This target is a DUF3848 domain-containing protein from Fusobacterium, belonging to a family whose name marks it as a domain of unknown function. The chain studied here may be a single domain of it.

Target sequence: MSKRKKNLEKVIQQCQKTLDRIDEELTKPEPKLTPYDIEMGNFDEVPRLILKEAKKQIKIMMQVLDKNEYMPDYIYPLIDSYLIDTELCDLLFETESIYKKYT

The binder is a nanobody, a single antibody domain that reaches its target mainly through three loops, CDR1, CDR2 and CDR3. Residues in both chains are numbered sequentially from the first one shown.

Starting nanobody: EVQLVESGGGLVQPGGSLRLSCAASDYTGPMGPMGWYRQAPGKGREFVAAITRRGIAVYADSVKGRFTISRDNSKNTVYLQMNSLRAEDTAVYYCAASPAKGRRRRYWGQGTQVTVSS

Predicted complex (target, then binder):
Amino acid sequence: MSKRKKNLEKVIQQCQKTLDRIDEELTKPEPKLTPYDIEMGNFDEVPRLILKEAKKQIKIMMQVLDKNEYMPDYIYPLIDSYLIDTELCDLLFETESIYKKYT
Amino acid sequence: EVQLVESGGGLVQPGGSLRLSCAASDYTGPMGPMGWYRQAPGKGREFVAAITRRGIAVYADSVKGRFTISRDNSKNTVYLQMNSLRAEDTAVYYCAASPAKGRRRRYWGQGTQVTVSS
Repeated sequence: MSKRKKNLEKVIQQCQKTLDRIDEELTKPEPKLTPYDIEMGNFDEVPRLILKEAKKQIKIMMQVLDKNEYMPDYIYPLIDSYLIDTELCDLLFETESIYKKYT
Repeated sequence: EVQLVESGGGLVQPGGSLRLSCAASDYTGPMGPMGWYRQAPGKGREFVAAITRRGIAVYADSVKGRFTISRDNSKNTVYLQMNSLRAEDTAVYYCAASPAKGRRRRYWGQGTQVTVSS
């Protein structure tokens, strides 16, 4: 197996892992957050709107597998406002990093 | 109430190094994400680096390869090792952090001055 093919398999595996975790979270009851809670970062997980957008972008990453053709931007709201201590937030950062590194 | 105290700023020549520290006090629980932002005179506050409790680090493009963020969870302390400093790194550096539990409000330190000048 070529190095390129092994690298792309790593990207696909990471993307799928993260998609599965997003889907798992989306099966839970939606938290009732006030606009103040969102503004102040008073929440227990990455907001659902951000997870849905990240899911959309990660699916495109898996289809394209080339950062020069598609560059995701779902991490910027996380850095700016929603950087929280959850495994799912970690996965979102790792997935973007692995995509950029190996494609 | 969480208190964040920065230290380690100062005056340094271009190409030099500084190590910033930020400790959370008045809080004994685990801290979640911890990070650094900076603000140069007349400019907005910009992201520098952050590290999650599990050790995932992210960096602004302008500092990648020169700065290293790390943390000591037993001390609720985050560090920023700044190497190969340039004049454009001159700014007040702010620590930011959120508790790992409860409402995860982001807290800010008072800032520490870093000046890179020949």

The site is formed by helices and the loops joining them. At its center is the stretch from Tyr82 to Thr86, with Leu83 and Asp85 exposed. Beside it runs a helix carrying Glu87, Asp90, Phe93 and Glu94, and on the other side lies a loop around Gly41 to Phe43. The surface is thus greasy in patches (Ile75, Ile79, Leu83, Phe93) and rich in acid, with Lys100 a basic exception at the edge.

In the starting pose, the binder's Arg53 and Arg54 formed salt bridges with target Asp85, and Arg54 also paired with Asp90. Thr52 hydrogen-bonded to Asp90, Pro33 lay against Leu83, Ile84 and Asp85, and Val58 covered Phe93.

The structures are models, and every verdict on binding below is likewise computed, resting on how favorably a structure prediction model judged the interface; nothing was measured.

## Mutant 1: Pro33 to Leu, Arg104 to Gly

This mutant paired a CDR1 mutation, Pro33 to Leu, with a CDR3 mutation, Arg104 to Gly. Pro33 sat against target Leu83, Ile84 and Asp85, while Arg104 made only loose contacts around Met40 to Glu45. The pair is predicted to improve binding, and it became the running best. The whole pose shifted. Leu33 and Gly104 themselves touched the target only lightly, but Arg54 gained contact with Thr86, Ile56 with Phe93 and Arg106 with Asp80. The gain probably came from this resettling, and the two mutations cannot be credited separately.

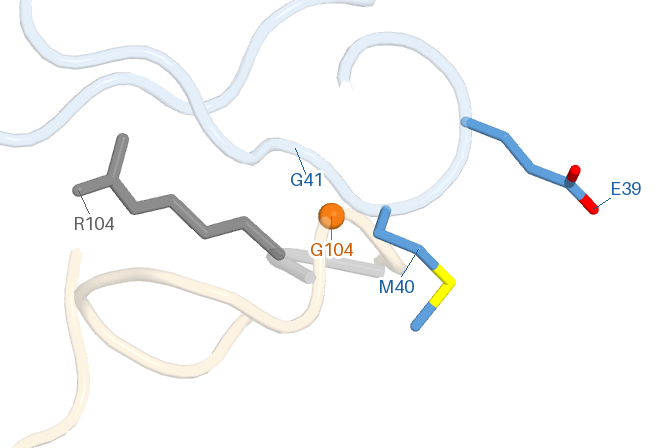
Arg104 to Gly near target Glu39, Met40 and Gly41, with the old side chain gray, the new residue orange, the target's residues blue, and the old binder laid onto the new pose. In every panel, a dashed line is a polar contact in that particular model; the text counts only contacts that most of the models share.

## Mutant 2: Arg103 to Thr

Arg103, in CDR3, brushed against target Met40 and Gly41. Replacing it with Thr left predicted binding reduced, so the running best stood. Thr103 actually sat more firmly against Met40, so the contacts alone do not account for the loss. One plausible reason is charge: the mutation removed a positive side chain from a neighborhood that includes the target's Glu39, Asp44 and Glu45.

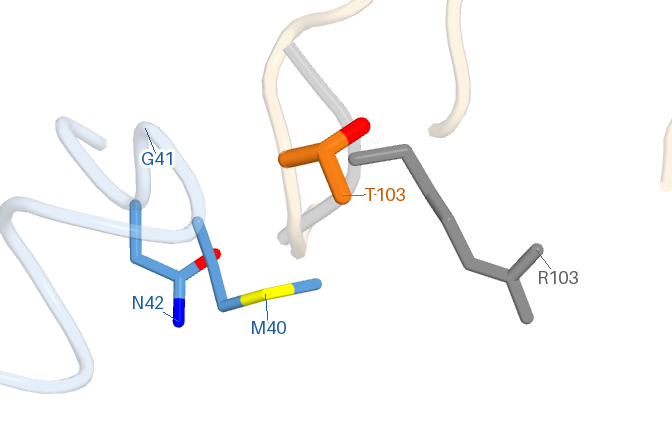
Arg103 to Thr, shown with target Met40, Gly41 and Asn42.

## Mutant 3: Arg54 to Gly

Arg54, in CDR2, held salt bridges with target Asp85 and Asp90 and also lay against Thr86 and Glu87. With Gly in its place, predicted affinity is far lower, and the mutation was not kept. The model could no longer settle on a reliable placement for the binder. Glycine has neither charge nor side chain, so the likely cause is the loss of the one residue that paired with two acids at once.

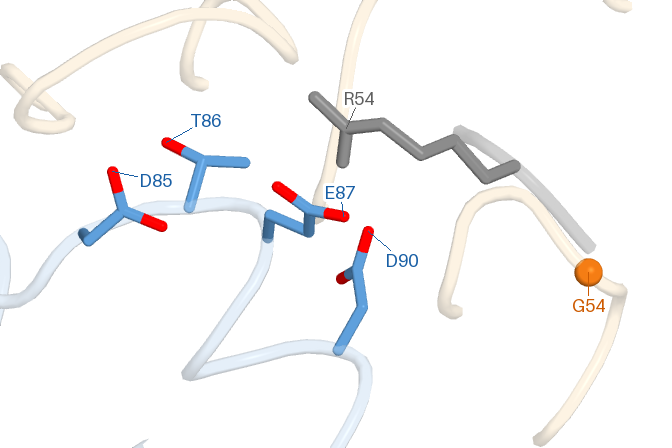
Arg54 to Gly, shown with target Asp85, Thr86, Glu87 and Asp90.

## Mutant 4: Ser98 to Gly

Ser98, in CDR3, rested on target Leu83. Its mutation to Gly is computed to be unfavorable, and the running best was unchanged. Only a faint contact with Leu83 remained, which fits the simple loss of a side chain that had helped cover this exposed leucine.

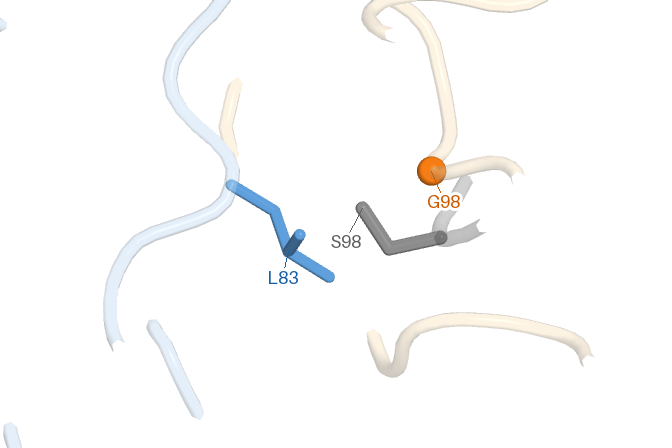
Ser98 to Gly, shown with target Leu83.

## Mutant 5: Leu33 to Ile, Arg53 to Ser, Ser98 to Thr, Arg106 to Lys

Four mutations came together here. Leu33 touched Leu78, Ile79, Leu83 and Phe93 lightly; Arg53 formed a salt bridge with Asp85; Ser98 covered Leu83; and Arg106 hydrogen-bonded to the backbone of Ile79 and Asp80. The combination is computed to be favorable, and all four mutations were carried forward in a new running best.

Ile33 now sat firmly against Leu83 and Asp85. Ser53 gave up the salt bridge but hydrogen-bonded to Asp85 through both its side chain and its backbone. Thr98 stayed on Leu83, and Lys106 kept its bonds to the Ile79 and Asp80 backbone. Arg54 lost its contact with Glu87. Closer packing by Ile33 may have helped, though no single mutation can be given the credit.

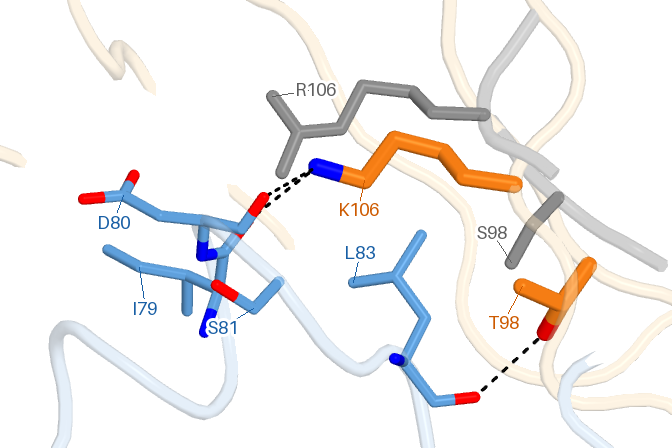
Ser98 to Thr and Arg106 to Lys, shown with target Ile79, Asp80, Ser81 and Leu83.

## Mutant 6: Thr52 to Ile, Arg54 to Tyr, Val58 to Leu, Gly104 to Tyr

Three of these mutations fell in CDR2 and one in CDR3. Thr52 hydrogen-bonded to target Asp90, Arg54 bridged Asp85 and Asp90, Val58 covered Phe93, and Gly104 lightly touched Gly41 and Leu83. Together the changes are predicted to impair binding severely, and none was kept. No reliable pose emerged, so there are no new contacts to read. Removing the positive charge of Arg54 from between two acids is a likely contributor, but the other three mutations cannot be cleared.

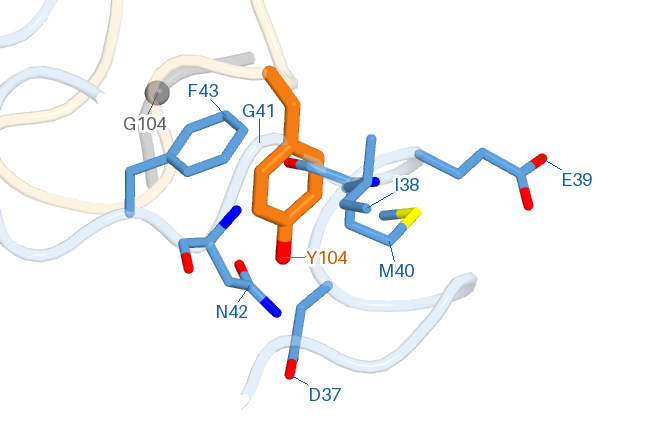
Gly104 to Tyr, laid onto the earlier design's pose, near target Met40, Gly41, Asn42 and Phe43.

## Mutant 7: Ile33 to Pro

Ile33 lay against target Leu83 and Asp85. Putting proline, the original residue, back at this position left predicted binding greatly reduced, so Ile33 stayed. Pro33 still reached both Leu83 and Asp85. The losses were next door: the backbone hydrogen bond from Ser53 to Asp85 disappeared, and Arg54 no longer lay against Asp85. Proline's rigid shape may fit this version of the binder poorly, although the starting design tolerated it.

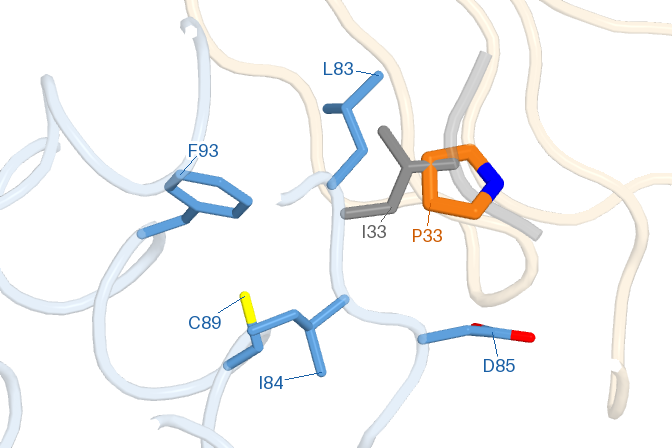
Ile33 to Pro, shown with target Leu83, Ile84, Asp85, Cys89 and Phe93.

## Mutant 8: Gly32 to Asn, Ile33 to Tyr

Both mutations lay in CDR1, where Gly32 grazed target Asp85 and Ile33 sat on Leu83 and Asp85. Predicted affinity is much lower for the pair, and the running best remained in place. The model found no dependable pose. Each new side chain is larger and more polar than the one it replaced, which may be more than this close-fitting spot can hold; which of the two did the harm is unknown.

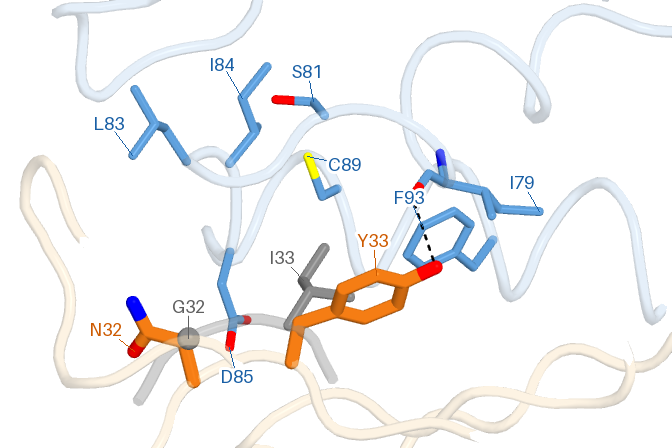
Gly32 to Asn and Ile33 to Tyr, shown with target Ile79, Leu83, Asp85 and Phe93.

## Mutant 9: Gly32 to Thr, Ala97 to Gly

Gly32 made its light contact with target Asp85, while Ala97, in CDR3, had no lasting contact with the target. The double mutant is computed to be strongly unfavorable and was dropped. Yet its contacts looked richer: Thr32 settled against Asp85, the backbone of Ile33 hydrogen-bonded to the same residue, and Arg103 reached Asn42. The contacts do not explain this result, and the two mutations were not separated.

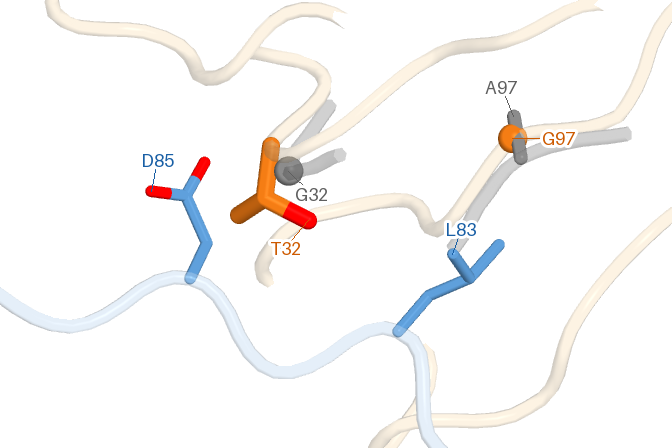
Gly32 to Thr and Ala97 to Gly, shown with target Leu83 and Asp85.

## Mutant 10: Ser53 to Tyr, Gly102 to Pro

Ser53 hydrogen-bonded to target Asp85 through side chain and backbone, and Gly102, in CDR3, lightly touched Gly41 and Asn42. Changing both is predicted to impair binding by a wide margin, so neither was retained. Tyr53 kept only the backbone bond, and Pro102 lost its steady contact. Arg103 did gain a hydrogen bond to the backbone of Phe43, and Tyr37 moved against Ile79, but Arg54 came away from Asp85 and Thr86. The bulk of Tyr53 may have disturbed its arginine neighbor, though Pro102 could share the blame.

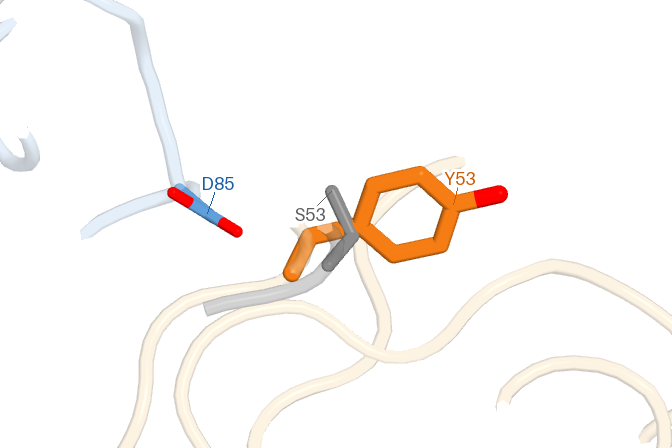
Ser53 to Tyr, shown with target Asp85.

## Mutant 11: Ala97 to Gln

Ala97 had no steady contact with the target. Its mutation to Gln left predicted binding reduced, and alanine was kept. Gln97 made no steady contact either, so the interface offers no direct explanation. A longer, polar side chain may simply sit less comfortably within the loop.

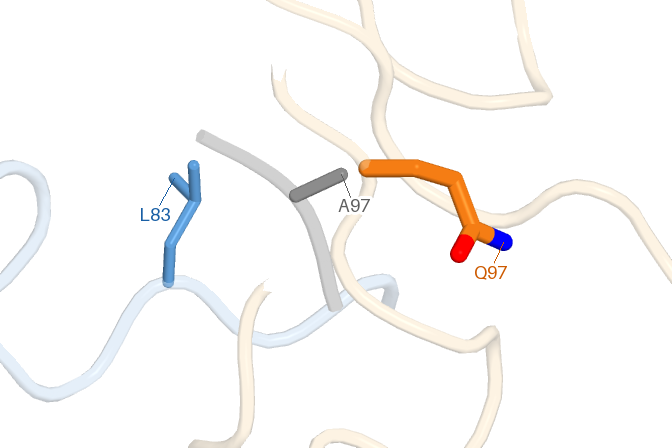
Ala97 to Gln, shown with target Leu83.

## Mutant 12: Thr52 to Trp

Thr52 hydrogen-bonded to target Asp90 and also lay against Phe93. With Trp there instead, predicted affinity is far lower, and the running best did not change. The pose became unreliable. The mutation replaced a small hydroxyl-bearing side chain with a very large, mostly greasy one, which probably suits a place beside an acid poorly.

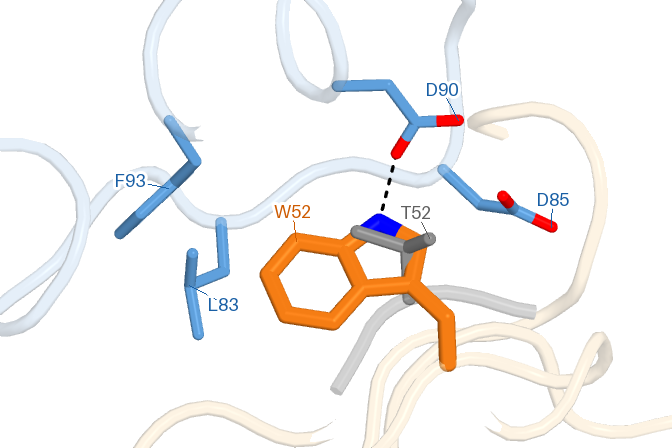
Thr52 to Trp, shown with target Leu83, Asp85, Asp90 and Phe93.

## Mutant 13: Ile33 to Leu, Thr98 to Asn

Ile33 rested on target Leu83 and Asp85, and Thr98 on Leu83. The two mutations together are computed to be unfavorable, and both were set aside. Asn98 still lay on Leu83, but Leu33 shifted to Phe93 and left its former partners. The differently branched leucine may cover the center of the site less well, although Asn98 cannot be excluded as a cause.

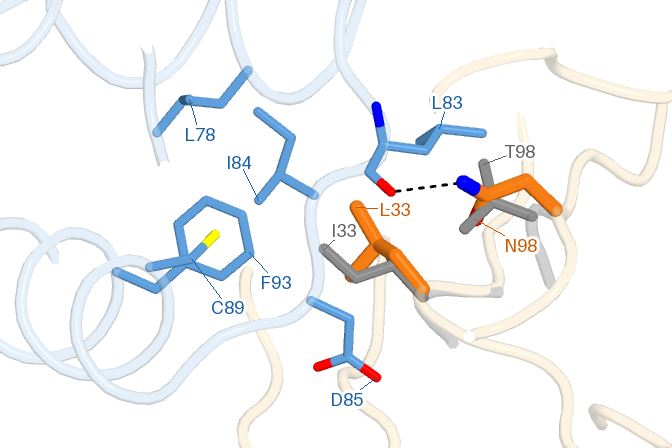
Ile33 to Leu and Thr98 to Asn, shown with target Leu83, Asp85 and Phe93.

## Mutant 14: Met31 to Asn, Val58 to Gly, Gly102 to Thr, Arg103 to His

Met31 grazed target Asp85, Val58 covered Phe93, Gly102 touched Gly41 and Asn42, and Arg103 touched Gly41. Predicted binding is greatly reduced when all four change, and the running best carried on without them. No trustworthy pose was left to inspect. Val58 to Gly strips a greasy side chain from Phe93 and may have contributed, but the four effects are entangled.

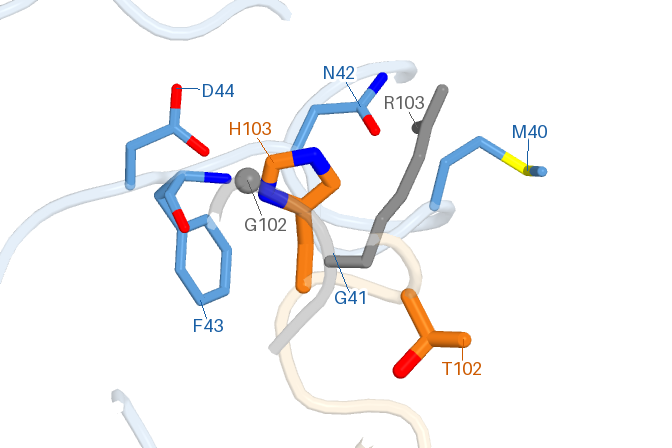
Gly102 to Thr and Arg103 to His, shown with target Met40, Gly41, Asn42, Phe43 and Asp44.

## Mutant 15: Ile33 to Phe, Ser53 to Asp, Arg103 to Tyr, Arg105 to Asp

Ile33 sat on target Leu83 and Asp85, Ser53 hydrogen-bonded to Asp85, Arg103 brushed Gly41, and Arg105 had no steady contact. This combination is predicted to impair binding severely, and it was discarded. Again the model gave no dependable pose. Charge offers a reasonable explanation: two arginines were lost and two acids added against an acidic surface, with Asp53 placed near the target's own Asp85. The share of each mutation is unknown.

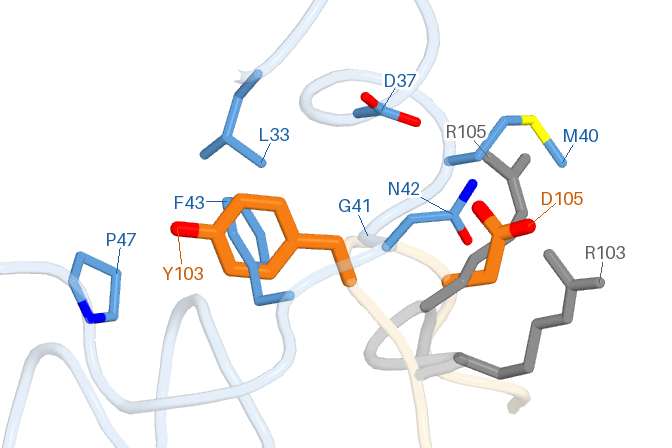
Arg103 to Tyr and Arg105 to Asp, laid onto the earlier design's pose, near target Asp37, Met40, Gly41 and Phe43.

## Mutant 16: Gly104 to Arg

Gly104 lightly touched target Gly41 and Leu83. The mutation put back the arginine found there in the starting design, now in a changed setting. It is predicted to improve binding, and Arg104 joined the running best. Its side chain hydrogen-bonded to the backbone of Gly41 and Phe43, whereas in the starting pose it had made only loose contacts. The long, polar side chain probably helps by reaching a loop that glycine could not engage.

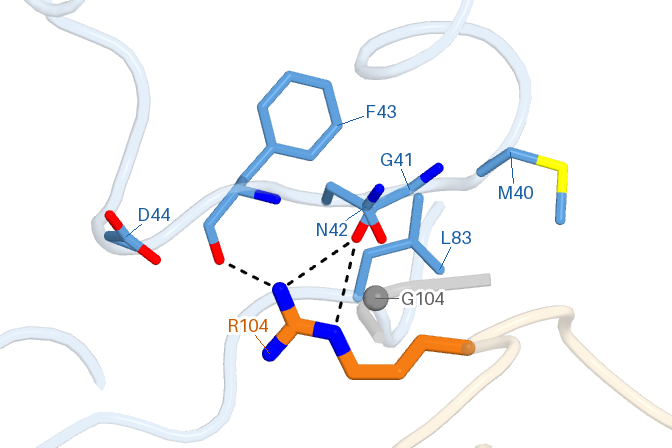
Gly104 to Arg, shown with target Met40, Gly41, Asn42, Phe43, Asp44 and Leu83.

## Mutant 17: Ala97 to Phe

Ala97 now lightly touched target Tyr82. Its replacement by Phe left predicted affinity lower, and alanine stayed. Phe97 found no steady contact of its own, and Arg104 lost its hydrogen bond to the backbone of Gly41. The large aromatic ring may have disturbed the loop that positions Arg104.

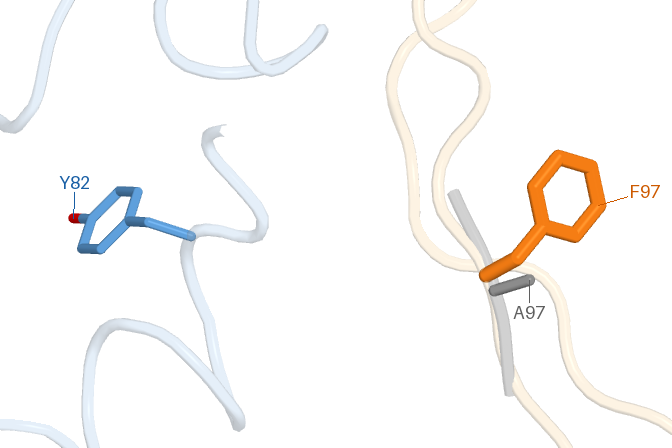
Ala97 to Phe, shown with target Tyr82.

## The best design and what this target wants

The best design overall was the mutant that restored Arg104. It differs from the start by Pro33 to Ile, Arg53 to Ser, Ser98 to Thr and Arg106 to Lys. Its predicted binding is far better than the starting design's, though the modelled interface is only moderately confident.

Final nanobody: EVQLVESGGGLVQPGGSLRLSCAASDYTGPMGIMGWYRQAPGKGREFVAAITSRGIAVYADSVKGRFTISRDNSKNTVYLQMNSLRAEDTAVYYCAATPAKGRRRKYWGQGTQVTVSS

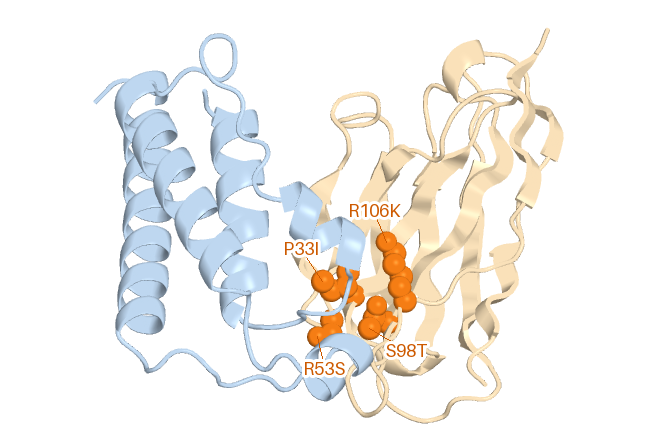
The whole final complex, with the target pale blue, the binder pale orange, and the side chains that differ from the start as orange spheres.

The predictions favor a binder that meets the acids of this site with positive charge and small hydroxyls, and its greasy patches with compact side chains. Arg54 is the clearest anchor, sitting between Asp85 and Asp90; losing it alone was very costly. Beside it, position 52 favors threonine, which bonds to Asp90: tryptophan alone fared far worse, and isoleucine failed within a group. Position 53 favors serine facing Asp85. Tyrosine and aspartate there both belonged to failing combinations, so the case against them is suggestive.

At position 33, isoleucine against Leu83, Asp85 and Phe93 is favored over proline in the improved binder. Leucine, tyrosine and phenylalanine also lost ground there, but always alongside other mutations. Position 98 needs a small side chain over Leu83, with threonine present in the best design and glycine too little. Val58 over Phe93 is worth keeping, on less certain evidence.

In CDR3, Arg104 is favored for its reach to the backbone of Gly41 and Phe43, and Arg103 is better kept than changed to threonine. Position 106 favors a long basic side chain that can bond to the backbone of Ile79 and Asp80; both arginine and lysine did so.

What to avoid follows from this: removing positive charge or adding acid near the target's acids, placing bulk at position 52, and enlarging Ala97, where both glutamine and phenylalanine reduced predicted binding. Gly32 is also best left alone, since both mutants that changed it fared far worse, each with a second mutation present.